Q: How does a small helical binder grip a surface where hydrophobic side chains lie among polar and charged ones? The target is the large ribosomal subunit protein uL30 of Pyrococcus furiosus.

Target sequence: MAKLAVIRIRGRVNVKRPVRDTLAMLRLHRVNHCVIVDDTPSYLGMLQKAKDYITWGEINAETLAKLIRKRGRLIGNKPVTDEYVKEKLGMTIEEFAQKVVNGEMSLKDLPNLKPVFRLHPPRGGFRGSKKRSFKEGGALGYRGEKINELIERML

Starting minibinder, 83 residues: SRVSRILNAKTARETFEALLDFIRYLESQPGVSDEDRGMLRSIRRAVERTLRSPRIDRWFRRLIRLGAKEGLVNWLRFVERIQ

Here is the predicted structure of the unmutated complex.
Amino acid sequence: MAKLAVIRIRGRVNVKRPVRDTLAMLRLHRVNHCVIVDDTPSYLGMLQKAKDYITWGEINAETLAKLIRKRGRLIGNKPVTDEYVKEKLGMTIEEFAQKVVNGEMSLKDLPNLKPVFRLHPPRGGFRGSKKRSFKEGGALGYRGEKINELIERML
Amino acid sequence: SRVSRILNAKTARETFEALLDFIRYLESQPGVSDEDRGMLRSIRRAVERTLRSPRIDRWFRRLIRLGAKEGLVNWLRFVERIQ
């Protein structure tokens, strides 16, 4: 089982209703918001429905740790610190991220962590048209492990 | 057709087996791009895990409720057309 990072990159008015509902179910209400989902048939089907508004791929533990440290927020909009993770889980942010990617833990195991990461617009842009898929040289849809370099430019 | 088999399936197991068969067929086609083959592989692994799960009926209901069956079928049909 893999963890997928999903980033909303288009926010145009006039999103068709089935796609709008799918984005809402993913909690992707705004451009540059990022969620982490499991690679289940349900999530993969939802990603395909919303493919013209999002990009996604397999997040690794190093990137997830950076994401949690730099963009993770607790209820009350407080940052995620090593002290908090040590107190609640008895480990470092890096150890937690590794266990999440390995399927040993879930992000929900960290109390009060907000499920949506608000990212900065990418340095160097998306390096492709927001109207074309990644496989066609654009920015949309599945990008595999290339999601990690994009996330790092959005931290 | 392979799509019809998915859409006409009456049980969770039949649905996921039909999905799996269509995915395997497409993975075997020489005209499928490396990126599409990667996504096909990801979906195949997910379906294989679901078929081994004792909670397959729960996952099937979720697949339907979330509109995810439509999303998978539409994408698989698209990949079939462009190969």

A: It has to cover nonpolar surface without stranding polar groups away from water. The site comprises a target helix around Pro41 to Lys49, plus neighbouring strands and loops. Every structure and outcome here comes from prediction, not measurement.

Q: Take the starting binder as the incumbent, the best design so far. What is the net effect of mutating it to Ala12Ser + Glu70Ser + Trp75Phe?

A: A large net loss in predicted binding. In the incumbent, Glu70 forms a salt bridge with target Lys49 and Trp75 rests against target Gln48, while Ala12 has no lasting contact. The variant cannot be placed reliably. Removing a charge and shrinking a ring could both matter, but neither is tested alone.

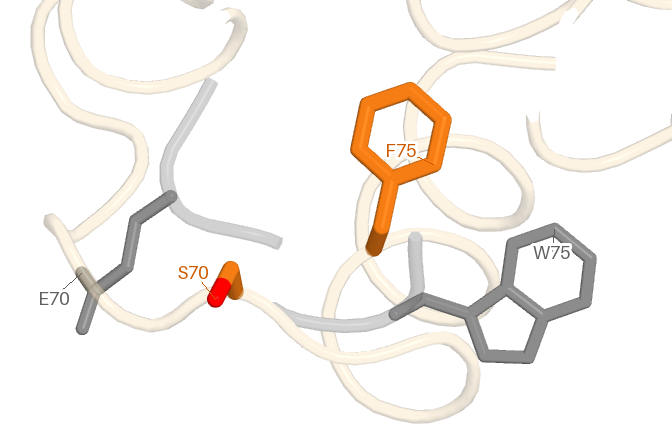
Trp75Phe and Glu70Ser, with the old binder overlaid on the new pose; in close-ups, old side chains are gray, new ones orange and any target residues blue. These views use one predicted model apiece and draw its polar contacts as dashes; the text counts only contacts that most of the models share.

Q: Is Met39Thr + Arg49Tyr an improvement?

A: No, it's a large predicted step backward. Binder Met39 lies against target Trp56 and Tyr142, and binder Arg49 touches target Met1 while engaging both the charge and backbone of target Asp39. No dependable pose emerges afterwards. Threonine may be too short to reach the aromatic pair, though the blame cannot be divided.

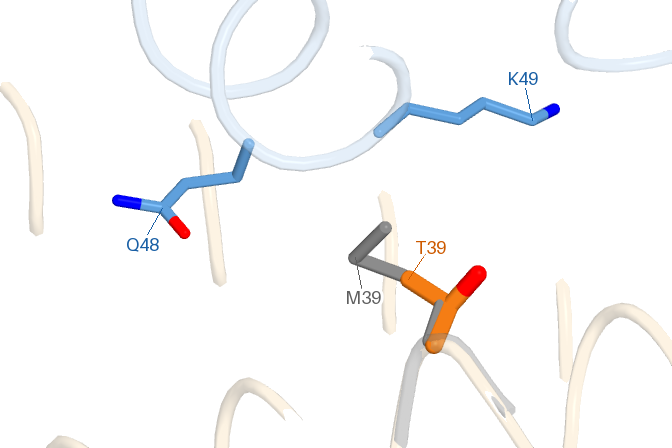
Met39Thr with target Gln48 and Lys49, the old binder overlaid on the new pose.

Q: What's the binding verdict on Gly71Lys?

A: Unfavorable: much weaker predicted binding. Binder Gly71 grazes target Gly45, Gln48 and Lys49, and with lysine the docking becomes uncertain. A long, positive side chain plausibly fits poorly so near the target helix and its own Lys49.

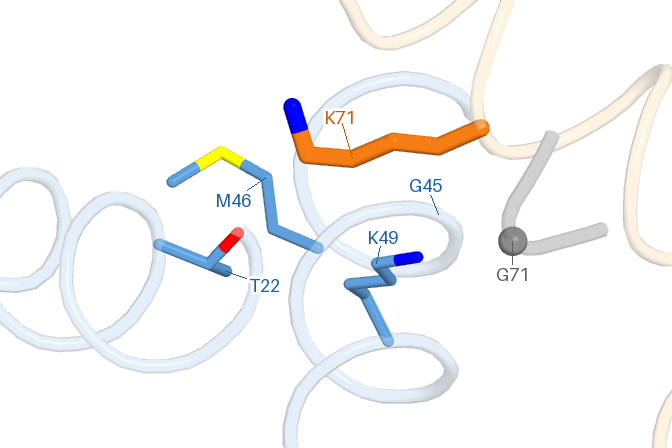
Gly71Lys with target Thr22, Gly45, Met46 and Lys49.

Q: What is the net effect of Ala46Asn?

A: A large computed loss. The methyl of binder Ala46 nestles against target Thr40 and Pro41, whereas asparagine yields no trustworthy arrangement. This spot probably has little room for a larger group.

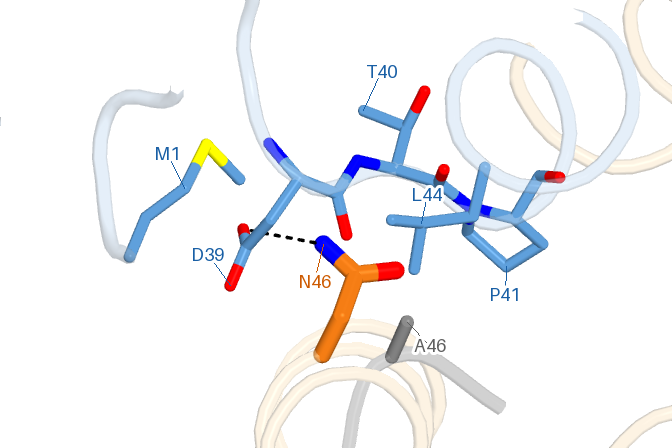
Ala46Asn with target Asp39, Thr40, Pro41 and Leu44.

Q: Does Ile43Thr + Arg62Glu improve on the incumbent?

A: Yes, a large predicted improvement, making it the new incumbent. Binder Thr43 keeps isoleucine's contact with target Leu44. Where Arg62 only brushes target Ser42 and Tyr43, Glu62 sits against that serine and hydrogen-bonds to it. Binder Val47 also gains contact with target Pro41. A carboxylate is a good partner for a hydroxyl, but either mutation could account for the gain.

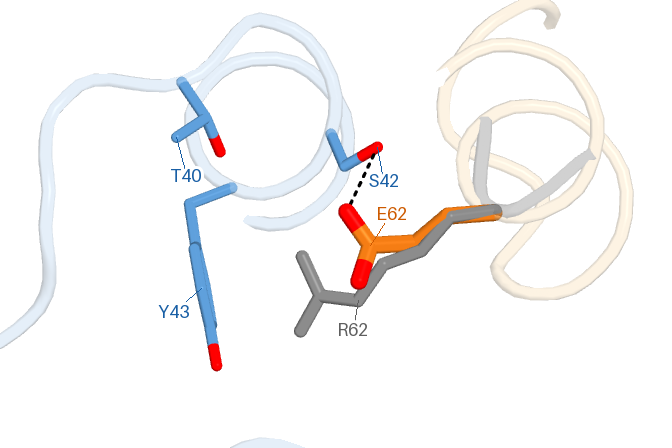
Arg62Glu with target Thr40, Ser42 and Tyr43.

Q: What's the verdict on Asp36Trp + Gly38Met + Glu62Ser?

A: Unfavorable: weaker modelled binding. Binder Trp36 leans on target Lys135 but gives up aspartate's salt bridge to it, although binder Ser33 adds a hydrogen bond there. Met38 skims target Tyr142, which glycine does not steadily reach. Ser62 keeps the hydrogen bond to target Ser42 without the packing, and binder Val47 leaves target Pro41. The lost charge pairing and packing may outweigh the additions.

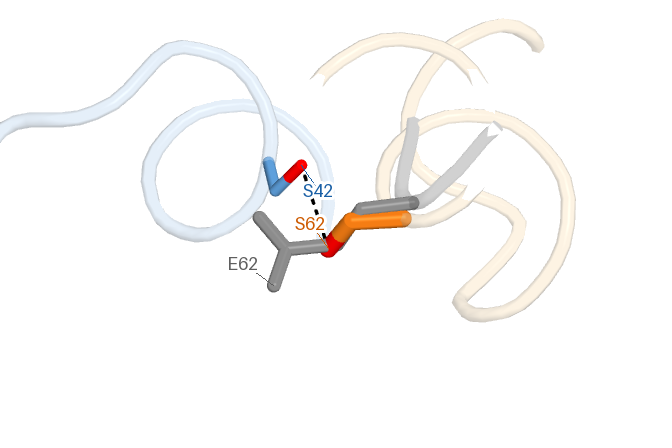
Glu62Ser with target Ser42.

Q: What does Ile82Lys do to binding overall?

A: No net effect is predicted. Near the end of binder helix 5, a faint contact with target Lys135 becomes a close approach of two positive charges. Flexible lysines surrounded by water may soften the repulsion.

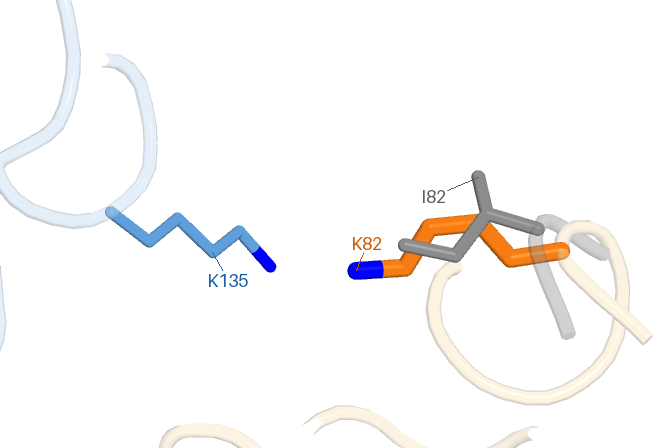
Ile82Lys with target Lys135.

Q: Is Phe78Trp an improvement?

A: No, it's predicted to be on par. Binder Phe78 has no stable target contact, and tryptophan only just reaches target Lys51, while binder Val47 loses target Pro41. The larger ring apparently finds little to cover.

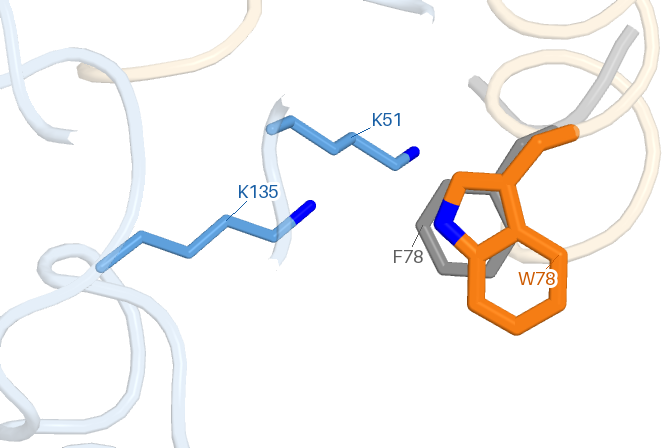
Phe78Trp with target Lys51 and Lys135.

Q: What's the verdict on Leu63Phe + Phe78Glu + Ile82Lys?

A: Favorable: slightly stronger predicted binding, so all three carry forward. Binder Phe63, like leucine, contacts target Pro41 and hydrogen-bonds through its backbone to target Ser42. Glu78 gains a salt bridge with target Lys51, and Lys82 again approaches target Lys135. Binder Val47 and Glu62 lose their hold on target Pro41 and Ser42, respectively. The new salt bridge may help, but its share is not isolated.

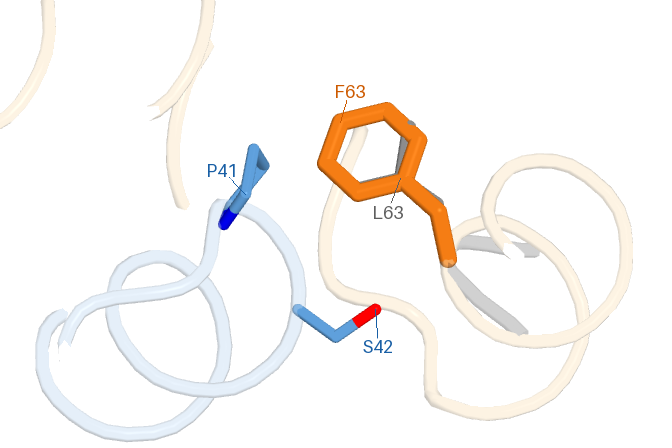
Leu63Phe with target Pro41 and Ser42.

Q: What is the net effect of Ala68Gly on this new incumbent?

A: Essentially none, as modelled. Binder Ala68 fits against target Ser42 and Gly45; glycine only brushes that stretch. Binder Leu66 loses target Met25, but binder Glu35 gains contacts with target Tyr142 and the Lys135 backbone, and binder Phe63 with target Ser42. These shifts may cancel.

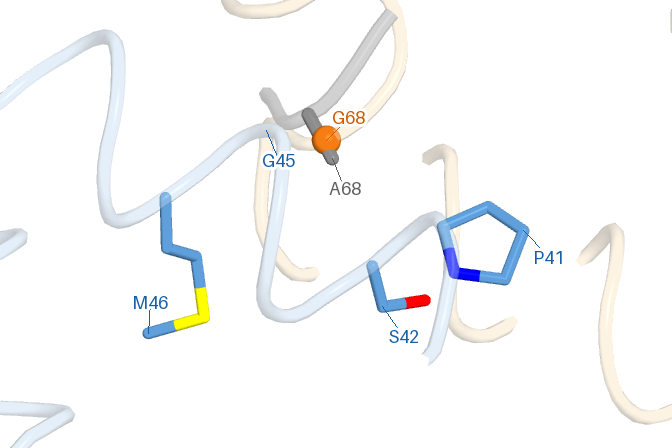
Ala68Gly with target Pro41, Ser42, Gly45 and Met46.

Q: Does Met39Arg + Gly71Asn beat the incumbent?

A: No, predicted binding is about level. Binder Arg39 preserves the packing on target Trp56 and Tyr142, perhaps because its long chain mimics methionine, and hydrogen-bonds to target Gln48. Asn71 makes fuller contact with the target helix than glycine, bonding to its Gly45 backbone. Meanwhile binder Ala46 slides from target Thr40 and Pro41 to Asp39, so the extra hydrogen bonds come with rearranged packing.

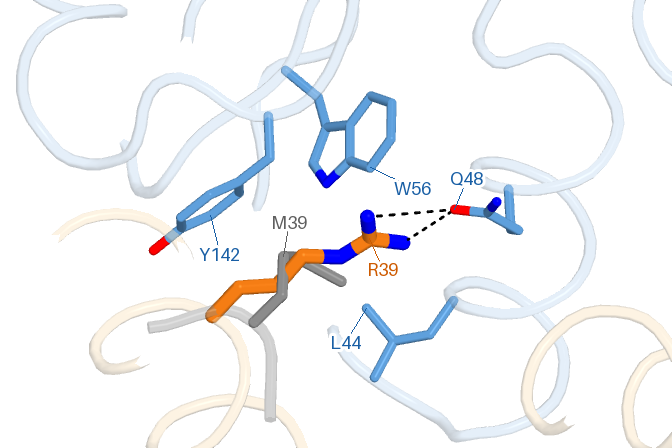
Met39Arg with target Leu44, Gln48, Trp56 and Tyr142.

Q: What's the verdict on Ala46Met + Ala68Asp + Trp75Gln?

A: Unfavorable: far weaker binding is expected. Both binder alanines sit against the start of the target helix, with Trp75 on target Gln48, and the variant has no reliable placement. Crowding, a buried charge or the missing ring could each contribute.

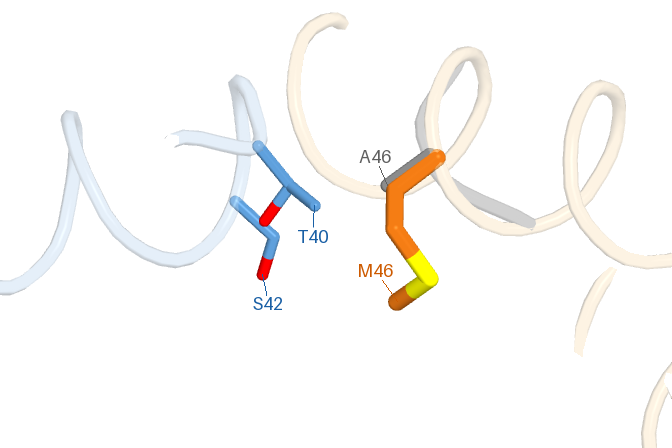
Ala46Met with target Thr40 and Ser42, the old binder overlaid on the new pose.

Q: What is the net result of Ala46Val + Phe63Tyr + Ala68Phe?

A: A large predicted loss. Binder Val46 adds target Asp39 and Leu44 to alanine's contacts, and Phe68 trades target Ser42 for Pro41. However, Tyr63 loses both the packing on that proline and the backbone hydrogen bond. Binder Thr43 leaves target Leu44, and binder Leu66 leaves target Met25 and Met46. Bulk at the two alanine positions may prop the surfaces apart.

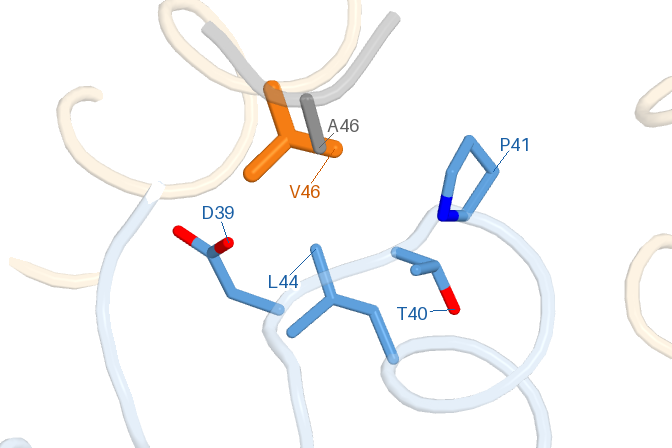
Ala46Val with target Asp39, Thr40, Pro41 and Leu44.

Q: Is Leu66Ser an improvement?

A: No, it's on par in the predictions. Binder Leu66 covers target Met25 and Met46; serine retains only Met46, while binder Glu62 regains contact with target Ser42. A large hydrophobic group seems dispensable here.

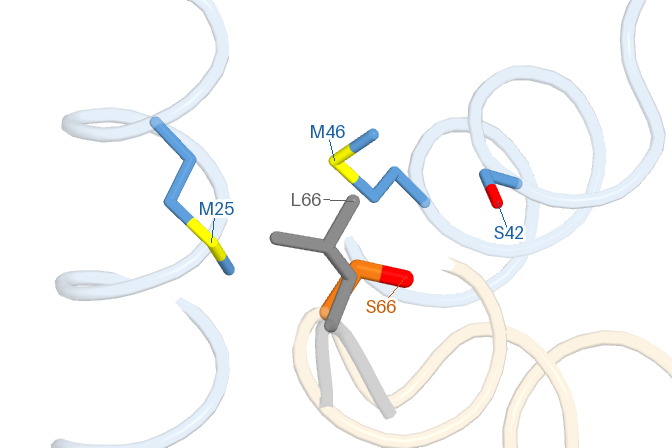
Leu66Ser with target Met25, Ser42 and Met46.

Q: What's the verdict on Ser42Leu, in the binder's helix 3?

A: Favorable: stronger predicted binding, and it becomes the incumbent. Serine's hydrogen bond to target Glu58 gives way to leucine packed against target Leu4, Asp39 and Leu44. Binder Asp36 also settles against target Lys135. Burying nonpolar surface probably pays better than a hydrogen bond that water can replace.

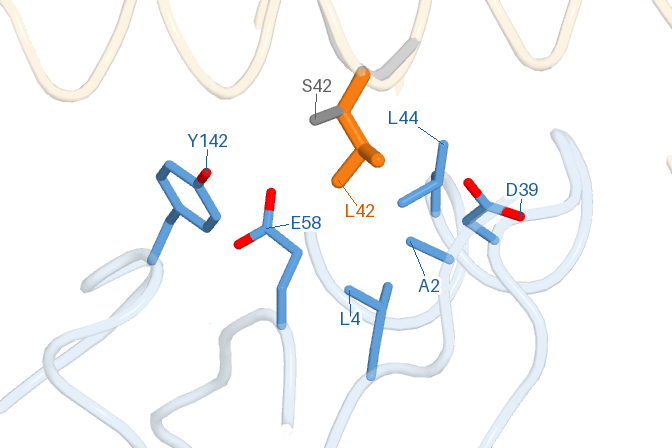
Ser42Leu with target Leu4, Asp39, Leu44 and Glu58.

Q: What is the net effect of Phe63Leu + Leu72Tyr?

A: A net loss in computed binding. Binder Leu63 stays on target Pro41 but loses the backbone hydrogen bond to target Ser42. Tyr72 keeps leucine's contacts with target Leu44 and Gly45 and bonds to the target's Pro41 backbone. Among other shifts, binder Ala46 loses target Thr40. Since leucine at 63 supports the backbone bond in earlier designs, the bulkier tyrosine is a reasonable suspect, though unproven.

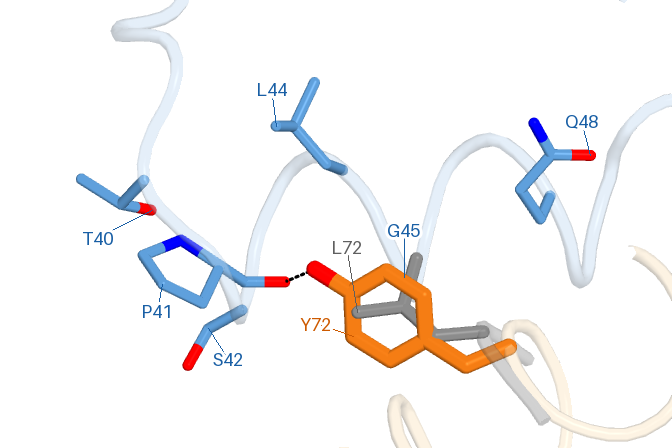
Leu72Tyr with target Pro41, Ser42, Leu44 and Gly45.

Q: Is Arg49Trp + Gly67Tyr an improvement?

A: No, it's modelled as about equal. Binder Trp49 merely grazes target Thr40, abandoning arginine's contacts with target Met1 and Asp39. In a binder loop, Tyr67 rests on target Met25, where glycine only skims target Lys49. Binder Leu42 shifts to target Glu58 and Tyr142. Either the additions compensate or the arginine contributes little.

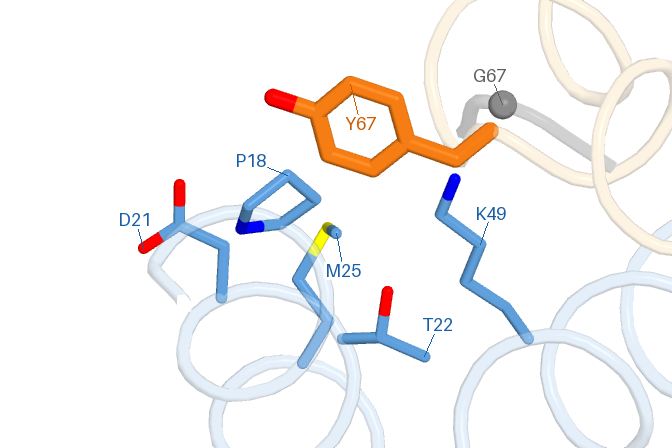
Gly67Tyr with target Pro18, Asp21, Thr22, Met25 and Lys49.

Q: Which design ranks highest overall?

A: The one carrying Ser42Leu + Ile43Thr + Arg62Glu + Leu63Phe + Phe78Glu + Ile82Lys. It is predicted to bind far better than the start, with a confidently modelled interface.

Its sequence: SRVSRILNAKTARETFEALLDFIRYLESQPGVSDEDRGMLRLTRRAVERTLRSPRIDRWFREFIRLGAKEGLVNWLREVERKQ

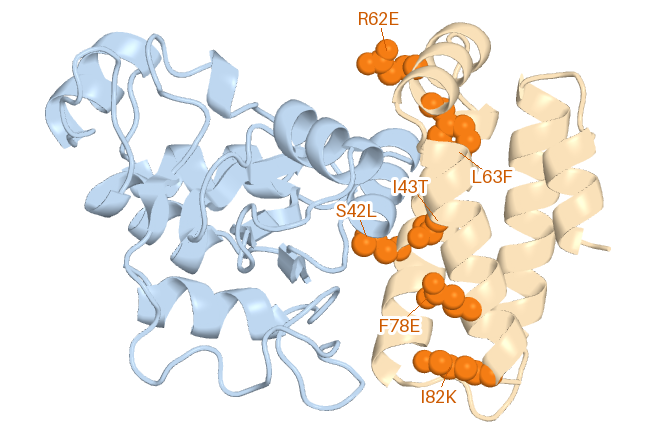
The final complex, with the target pale blue, the binder pale orange and side chains that differ from the start as orange spheres.

Q: What does this target want from a binder?

A: The predictions favor a close fit around target Pro41, Ser42, Leu44 and Gly45. On the binder, that means small residues at 46 and 68, leucine at 72, and a hydrophobic residue at 63 whose backbone reaches target Ser42. Binder Leu42, covering target Leu4 and Leu44, is the one gain traced to a single mutation; Thr43 and Glu62 are favored as a pair.

Further out, the favored binder keeps a long side chain at 39 against target Trp56 and Tyr142, tryptophan at 75 against target Gln48, and acids at 36 and 78 facing target Lys135 and Lys51, although that evidence comes from combined mutations. Binder positions 66 and 82 look tolerant.

The predictions most clearly disfavor asparagine at binder position 46 and lysine at 71, along with combinations that enlarge both 46 and 68. An added contact seems worth little if it disturbs the packing already there.